Tuning an antibody against a fungal inhibitor I9 domain

The starting design is an antibody Fv modelled against an inhibitor I9 domain-containing protein from Tremella mesenterica. It sits across an exposed target loop and the neighbouring strands.

Target: MSDQKQVIIRFRKSASEEEKQHVLESLKAKGAKVVNTDNVDSQFFPFVVVTLPENQYGALAQDFSSGDHPVVQHIEEDQKVSIQ

Starting design: VH: QVQLVQSGGEVKKPGASVKVSCKASGYTIEYHIMSWVRQAPGQGLEWMGWILAVLGKINYEQKFQGRVTMTTDTSTGTAYMELRSLTSDDTAVYYCARAVHLKRGGSSTLLFDVWGQGTTVTVSS VL: DIQLTQSPDSLAVSLGERATINCKSSQSLYYSNKKRNDLAWYQQKPGQPPKLLIYWASNRESGVPDRFSGSGSGTDFTLTISSLQAEDVAVYYCQQDYTLSLTFGGGTKVDIK

The predicted pose of the binder on its target:
Amino acid sequence: MSDQKQVIIRFRKSASEEEKQHVLESLKAKGAKVVNTDNVDSQFFPFVVVTLPENQYGALAQDFSSGDHPVVQHIEEDQKVSIQ
Amino acid sequence: QVQLVQSGGEVKKPGASVKVSCKASGYTIEYHIMSWVRQAPGQGLEWMGWILAVLGKINYEQKFQGRVTMTTDTSTGTAYMELRSLTSDDTAVYYCARAVHLKRGGSSTLLFDVWGQGTTVTVSS
Amino acid sequence: DIQLTQSPDSLAVSLGERATINCKSSQSLYYSNKKRNDLAWYQQKPGQPPKLLIYWASNRESGVPDRFSGSGSGTDFTLTISSLQAEDVAVYYCQQDYTLSLTFGGGTKVDIK
Repeated sequence: MSDQKQVIIRFRKSASEEEKQHVLESLKAKGAKVVNTDNVDSQFFPFVVVTLPENQYGALAQDFSSGDHPVVQHIEEDQKVSIQ
Repeated sequence: QVQLVQSGGEVKKPGASVKVSCKASGYTIEYHIMSWVRQAPGQGLEWMGWILAVLGKINYEQKFQGRVTMTTDTSTGTAYMELRSLTSDDTAVYYCARAVHLKRGGSSTLLFDVWGQGTTVTVSS
Repeated sequence: DIQLTQSPDSLAVSLGERATINCKSSQSLYYSNKKRNDLAWYQQKPGQPPKLLIYWASNRESGVPDRFSGSGSGTDFTLTISSLQAEDVAVYYCQQDYTLSLTFGGGTKVDIK
């Protein structure tokens, strides 16, 4: 089993509930597990937190980094930060 | 269940700083907006700013810009608000409050369903 | 900045009677994408933190008694306590979350007549 990466998926504010759910189902099909969806419908900062197999993260980061994805604005690794 | 527990009251001299802590339990603190609100004696509620730690987003009310720092320690689940260069006008009860996630119809990140108990800060000579 | 003006500053109401509190916004709080008004009401008793009562103008928070109701749209909002109880003596605040820069109304003190 590959290592899991915790990843933040930030959605475009314009994305519909159905579009965001479709992205989540697609990610689950690639081995993602949902960590947190509390902000999926935020009017300011819609995002979810998932874990992804490490062997899937690179390809997904590439797909979303193009800037042209109609639903996902940004993806990044969730590096928990202790602020001093 | 979700709780916010704040540090104890403080007495400070003008020109000092105060750092108020707000320990969260029952949820993942960095995934929700944490707001700080103060209330001077006999006055209404005054919003100071908020932080969404997971995204590195911070918004300070203009009045406090340059004097306030809001941080989150994810390893302990604790939010902090530091207010510098205190004057007697900063005497107030300081609250932390979590933005609510509402299961019906989505979330609003700026509605506060859980509040800390408040921390009284007194600034006097 | 969105300014919220509450009226009256204070009111006294007999037990079991209706209390009405108004909040007026300097601009519309209607969020057309979600078809909701981004206004909340809080209750604060002395020595206690505020407690969320109403969100999105008219939705009652869990555990809040049915006698509390919110109404209004756009710029004009009302909190109604249909039958005032002794435990409802408090200061009530409106708050907008239409923007990322929060504002509160000045508060309305409710007392028993």

Residues are numbered sequentially along each chain, not by an antibody scheme. Heavy-chain Trp50, Leu52, Val54, Leu55 and Leu110, with light-chain Leu100, cover a hydrophobic patch formed by target Ile8, Phe44, Phe45 and Phe47. Nearby, target Asp38, Asn39 and Gln43 form hydrogen bonds with the antibody.

Every structure and change in binding here comes from computation, not experiment. Each variant is built on, and compared with, the best so far: the working design.

Q: Are heavy-chain Tyr31→Arg and His32→Gln likely to hurt the interaction?

A: Yes, they are predicted to hurt it. Tyr31 hydrogen-bonds to target Gln6 and Asp78 and rests against Asn36 and Val49, while His32 bonds to target Asp38. The variant cannot be placed reliably, so losing those contacts is only a plausible cause.

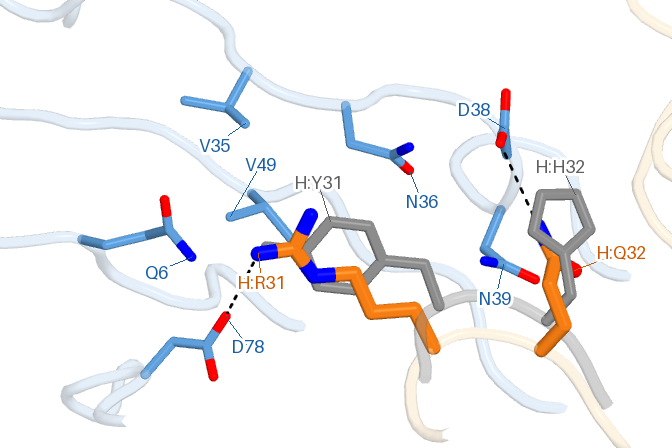
Heavy-chain Tyr31→Arg and His32→Gln near target Gln6, Asp38 and Asp78, with old side chains gray, new ones orange and target residues blue. In every panel, a dashed line is a polar contact in that particular model; only those that persist from model to model count as bonds in the text.

Q: Is binding better after heavy-chain Tyr31→Asp, Leu52→Tyr and Ser107→Arg, or not?

A: No, predicted binding is far worse. The original residues touch target Asp78, Phe45 and Asp38, respectively. Asp31 might repel Asp78, but there is no dependable structure to check.

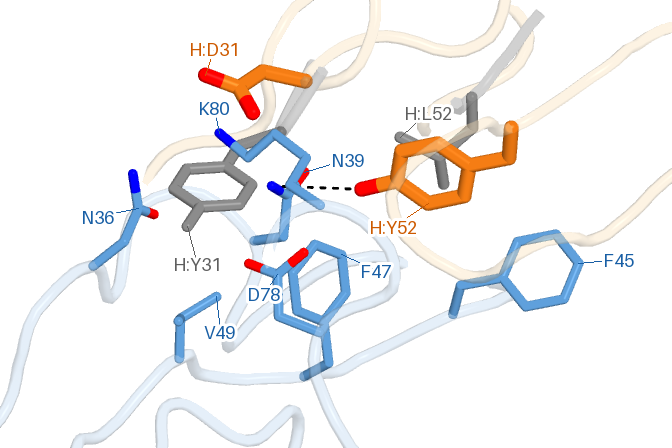
Heavy-chain Tyr31→Asp and Leu52→Tyr near target Phe45, Phe47 and Asp78.

Q: Heavy-chain Lys57→Arg with light-chain Tyr31→Phe would impair recognition. True?

A: True, modelled recognition suffers. Position 57 still lies against target Phe45, its positive charge close to Arg10, and the light-chain ring still meets target Gln43. Heavy-chain Thr71 loses target Ile83, but the contacts offer no clear explanation.

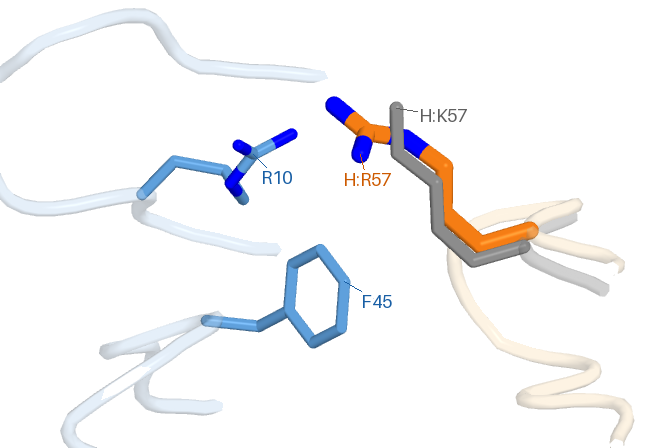
Heavy-chain Lys57→Arg beside target Arg10 and Phe45.

Q: Could heavy-chain Gly106→Tyr and light-chain Thr99→Ile cost the binder some grip?

A: Yes, the predicted grip loosens. The originals only graze target Asp41 and Phe44, respectively. The replacements may fit poorly, though their placement is uncertain.

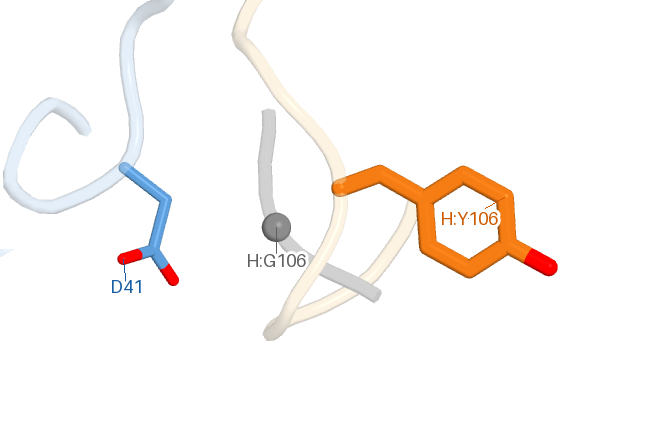
Heavy-chain Gly106→Tyr beside target Asp41.

Q: Would heavy-chain Leu110→Val and light-chain Asp38→Glu make the antibody bind any differently?

A: No, essentially no differently in the prediction. Valine preserves leucine's hydrophobic contact with target Phe44, and either acidic side chain merely brushes target Gln43. Neither mutation is kept.

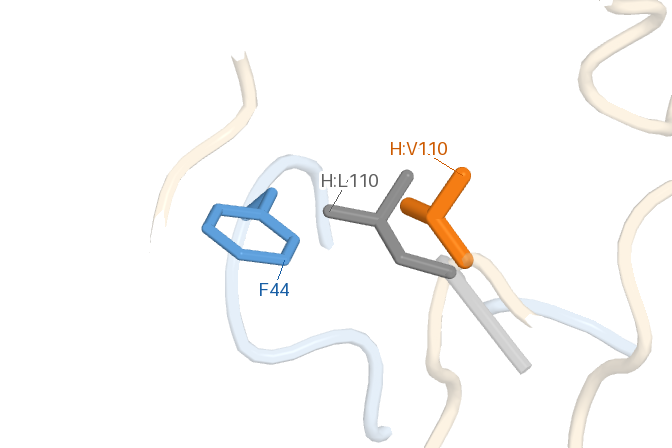
Heavy-chain Leu110→Val beside target Phe44.

Q: Is heavy-chain Leu52→Ser likely to hurt the interaction?

A: Yes, the predicted damage is large. Leucine lies against target Phe45, and small, polar serine probably cannot cover that ring, although no trustworthy arrangement emerges to confirm this.

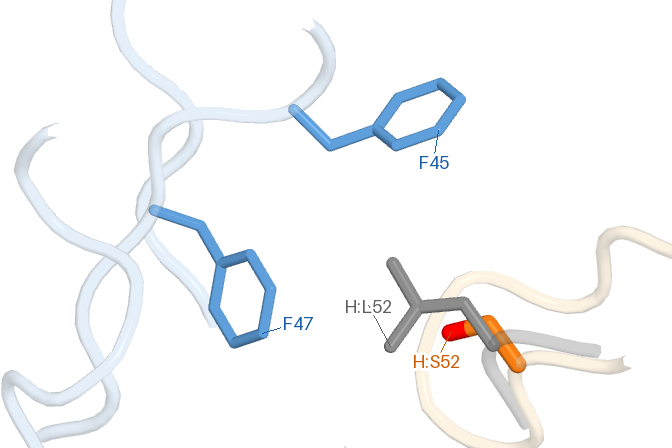
Heavy-chain Leu52→Ser beside target Phe45 and Phe47.

Q: Is binding better after heavy-chain Val54→Ile, or not?

A: Not better; computed binding is about unchanged. Isoleucine keeps target Ile8 and Phe47 and reaches Asp78, while heavy-chain Tyr31 loses its hydrogen bond to that aspartate. The effects may cancel, and valine stays.

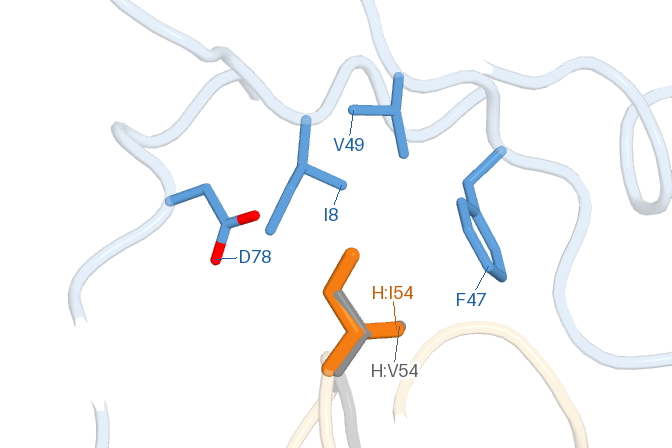
Heavy-chain Val54→Ile among target Ile8, Phe47 and Asp78.

Q: Heavy-chain Glu30→Arg with Gly56→Arg would impair recognition. True?

A: Not true; recognition is predicted to improve. Position 30 trades a salt bridge with target Lys80 for one with Asp78 and bonds to the Gln79 backbone. Arg56 pairs with target Glu76, where glycine had no lasting contact. Matching this acidic edge apparently outweighs contacts lost at target Ile83 and Gln43. Both mutations enter the working design.

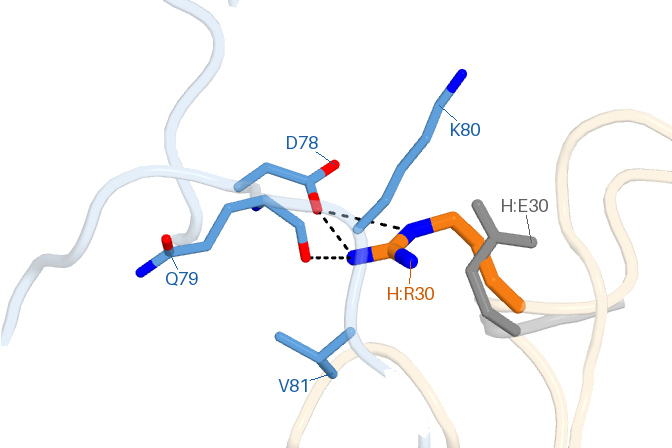
Heavy-chain Glu30→Arg near target Asp78, Gln79 and Lys80.

Q: Could heavy-chain Ser107→Asn cost the binder some grip?

A: No, the modelled grip stays much as before. Both residues only skim the target loop around Asp41. New heavy-chain framework contacts with target Ser82 through Gln84 bring no evident benefit, so serine remains.

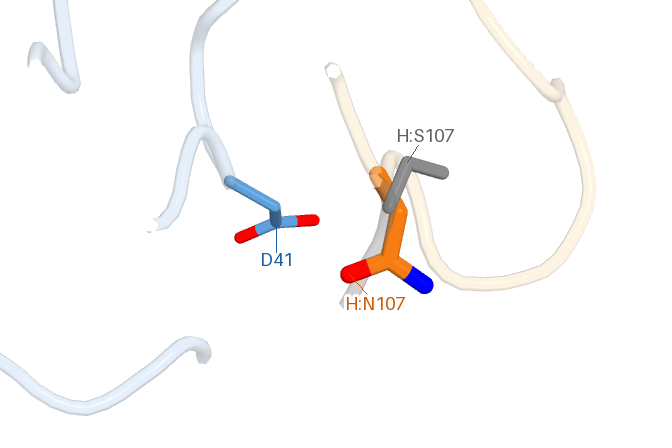
Heavy-chain Ser107→Asn beside target Asp41.

Q: Would heavy-chain Val54→Phe make the antibody bind any differently?

A: Yes, far more weakly, by prediction. Valine fits against target Ile8 and Phe47, where a rigid ring is probably too large. The variant's structure is too uncertain to show a clash.

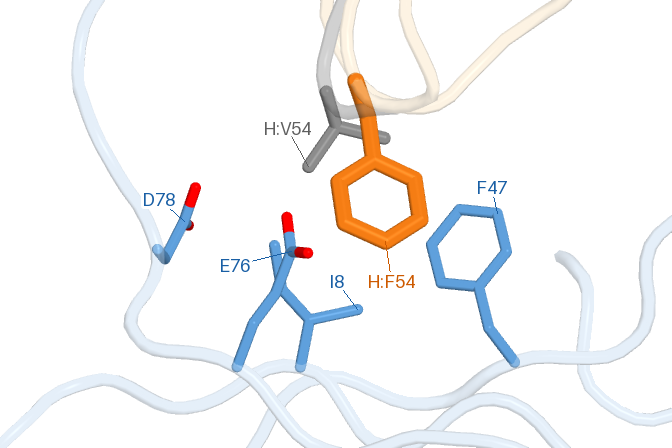
Heavy-chain Val54→Phe near target Ile8 and Phe47.

Q: Is heavy-chain Val54→Ile likely to hurt the interaction now that the arginines are present?

A: No, it is expected to help, and it is kept. Like valine, isoleucine meets target Ile8 and Phe47, and heavy-chain Tyr31 again loses its bond to target Asp78. The contacts don't explain the gain, but the mutation's value appears to depend on its neighbours.

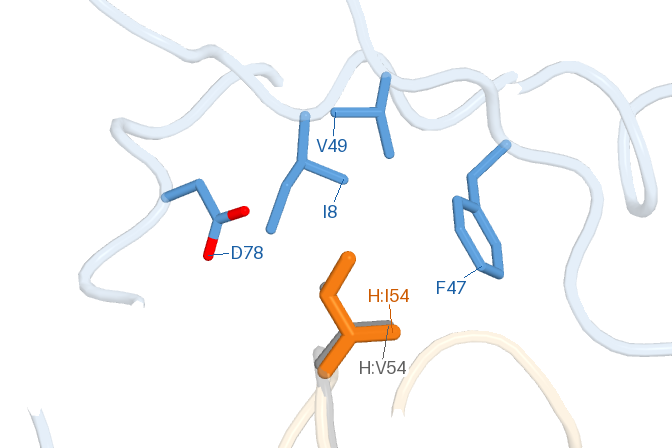
Heavy-chain Val54→Ile with target Ile8, Phe47 and Asp78.

Q: Is binding better after heavy-chain Val100→Ala plus light-chain Asn33→Lys and Lys34→Phe, or not?

A: Better, the prediction says. None of the original residues holds the target steadily. Now Lys33 hydrogen-bonds to the backbone of target Lys13 and Ala15, despite nearby Lys20, and Phe34 lies against target Asp41 and Gln43. Ala100 makes no steady contact.

Heavy-chain Gly106 and Ser108 also gain bonds to target Asp41 and Asn39, while heavy-chain His32 and Leu52 slip from target Asp38 and Phe45. The broader hold on the loops may explain the gain, and all three mutations carry forward.

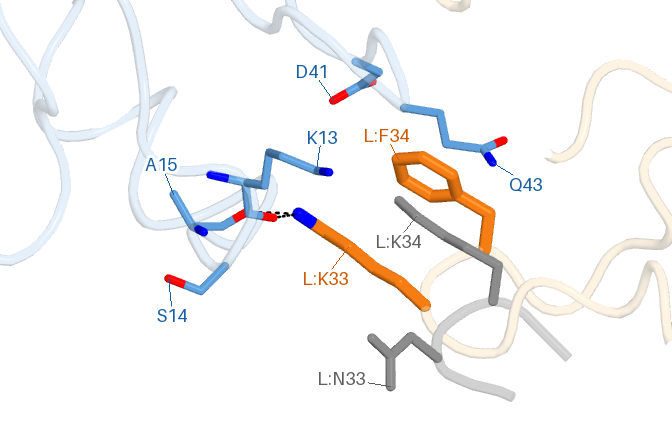
Light-chain Asn33→Lys and Lys34→Phe near target Lys13, Ala15, Asp41 and Gln43.

Q: Heavy-chain Leu52→Phe, Arg56→Tyr and Ser108→Arg would impair recognition. True?

A: True, predicted recognition falls sharply. Phe52 settles against target Phe45 and Phe47, and Tyr56 against target Val81 and Ile83, where their predecessors now make only glancing contact. But Arg108 gives up serine's bond to target Asn39, and backbone-mediated bonds to target Asp41 and Gln43 disappear. Those losses may outweigh the added packing.

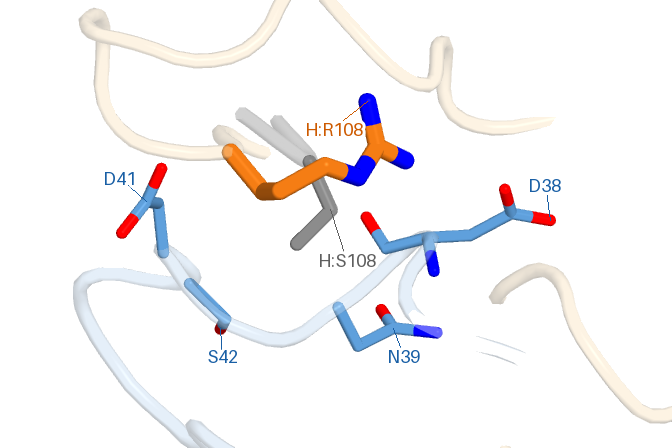
Heavy-chain Ser108→Arg near target Asn39 and Asp41.

Q: Could heavy-chain Ser107→Leu and Ser108→Tyr cost the binder some grip?

A: Yes, the computed grip weakens. The larger residues press against target Asn39, Asp41 and Ser42, but the Ser108 bond to Asn39 and the heavy-chain Gly106 bond to Asp41 vanish. Contacts regained at target Asp38 and Phe45 seem not to compensate.

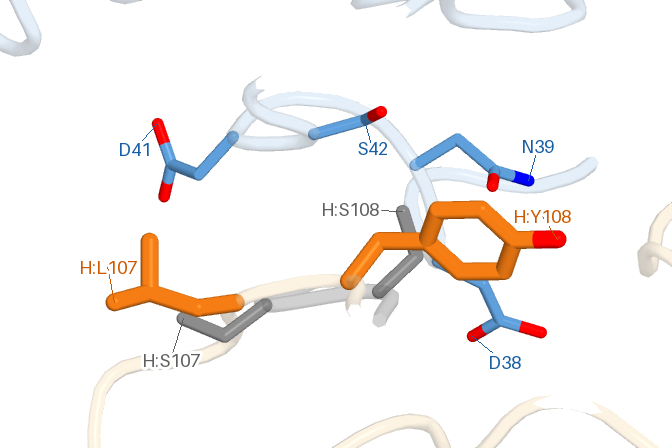
Heavy-chain Ser107→Leu and Ser108→Tyr near target Asn39, Asp41 and Ser42.

Q: Would heavy-chain Gly105→Leu and Gly106→His, with light-chain Lys33→Ile, make the antibody bind any differently?

A: Yes, more weakly in the model. Position 105 remains marginal, and His106 preserves the backbone bond to target Asp41. Ile33, however, cannot replace lysine's hydrogen bonds to target Lys13 and Ala15, and light-chain Tyr98 loses its bond to target Gln43. Either loss could contribute.

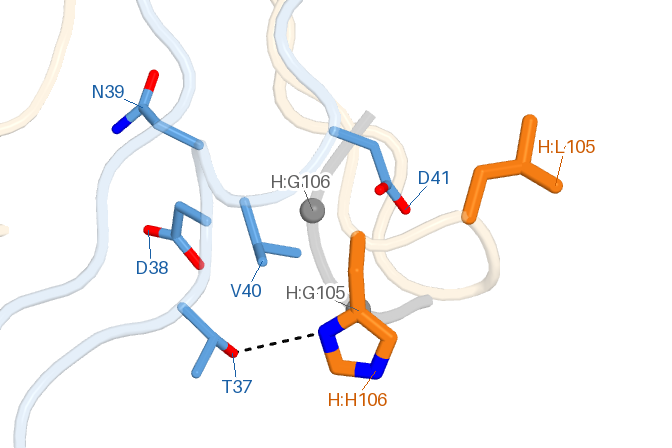
Heavy-chain Gly105→Leu and Gly106→His along target Thr37 through Asp41.

Q: Are heavy-chain Leu52→Phe and light-chain Leu100→Thr likely to hurt the interaction?

A: No, they are predicted to help. Phe52 rests against target Phe45 and Phe47, which leucine only brushes, while Thr100 retains contact with target Phe44 and Phe45. Fuller aromatic packing is a plausible reason, though neither mutation is tested alone. Both join the working design.

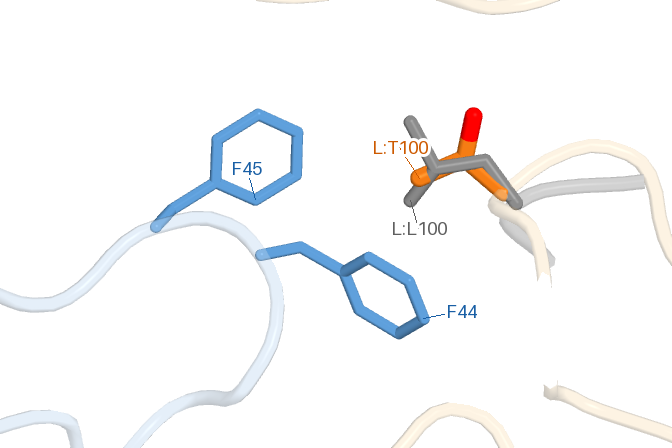
Light-chain Leu100→Thr beside target Phe44 and Phe45.

Q: Is binding better after heavy-chain Arg30→His and Tyr31→Arg, or not?

A: No, it is predicted to be much worse. His30 loses the salt bridge to target Asp78 and the contact with Lys80. Arg31 still touches target Asn36 but drops the backbone-mediated bond to Asn39. Both changes may weaken this edge of the interface.

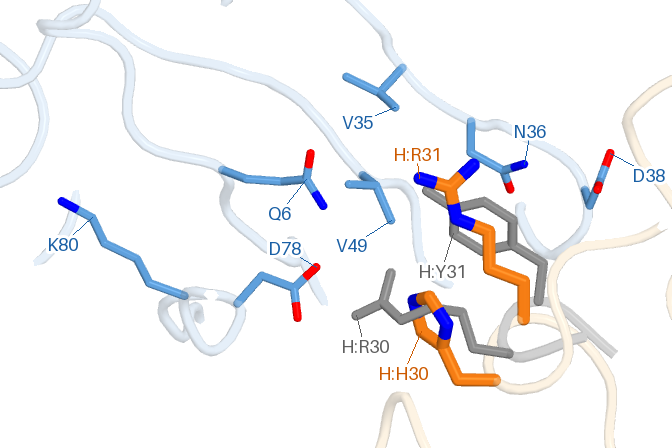
Heavy-chain Arg30→His and Tyr31→Arg near target Asn36, Asp78 and Lys80.

Q: Heavy-chain Gly106→Val and Ser108→Tyr, with light-chain Phe34→Ile, would impair recognition. True?

A: True, and severely so in the prediction. Tyr108 gains bonds to target Asp38 and Gln43 but loses serine's bond to Asn39. Val106 loses the backbone bond to target Asp41, Ile34 lacks phenylalanine's packing, and light-chain Lys33 releases the target backbone. The new contacts apparently cannot replace that network.

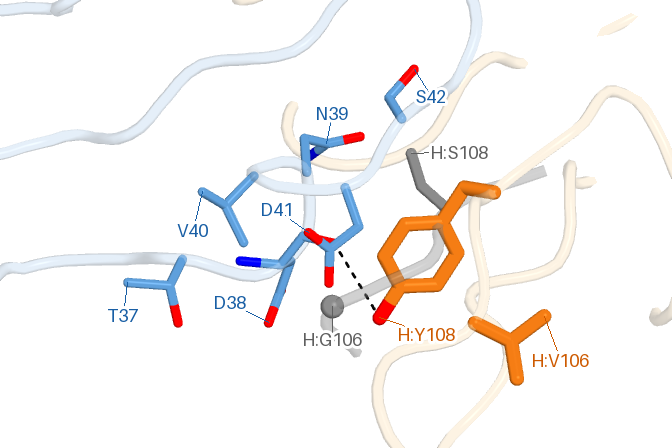
Heavy-chain Gly106→Val and Ser108→Tyr near target Asp38, Asn39 and Asp41.

The best design overall combines heavy-chain Glu30→Arg, Leu52→Phe, Val54→Ile, Gly56→Arg and Val100→Ala with light-chain Asn33→Lys, Lys34→Phe and Leu100→Thr. It is predicted to bind far better than the start, with a confidently modelled interface.

Final design: VH: QVQLVQSGGEVKKPGASVKVSCKASGYTIRYHIMSWVRQAPGQGLEWMGWIFAILRKINYEQKFQGRVTMTTDTSTGTAYMELRSLTSDDTAVYYCARAAHLKRGGSSTLLFDVWGQGTTVTVSS VL: DIQLTQSPDSLAVSLGERATINCKSSQSLYYSKFKRNDLAWYQQKPGQPPKLLIYWASNRESGVPDRFSGSGSGTDFTLTISSLQAEDVAVYYCQQDYTTSLTFGGGTKVDIK

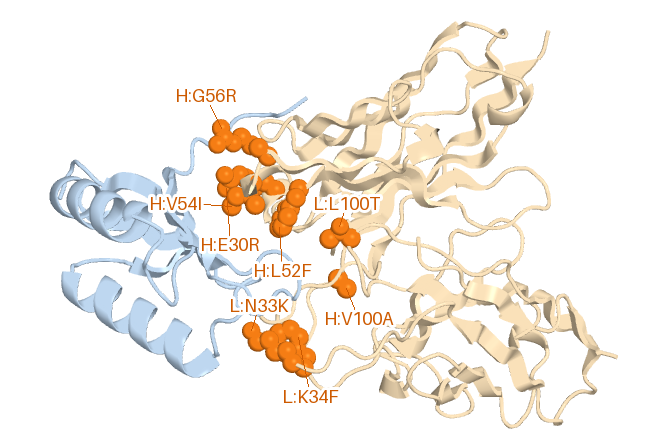
The final complex, with the target pale blue, the binder pale orange and mutated side chains as orange spheres.

What does this target want? The predictions favor hydrophobic cover for its phenylalanine patch, supplied by heavy-chain Trp50, Phe52, Ile54, Leu55 and Leu110. At the edge, they favor positive heavy-chain Arg30 facing target Asp78, with Tyr31 retained beside it. The case for heavy-chain Arg56 is less clear, since its salt bridge does not persist.

Along the target's polar loops, they favor small heavy-chain Gly106 and Ser108 for hydrogen bonding, light-chain Lys33 reaching the backbone, and aromatic light-chain Phe34 against target Asp41 and Gln43. On the heavy chain, they argue against serine at 52 and phenylalanine at 54. Charge at heavy-chain 31 and bulk at 106 or 108 also look unfavorable, though that evidence comes only from combined mutations.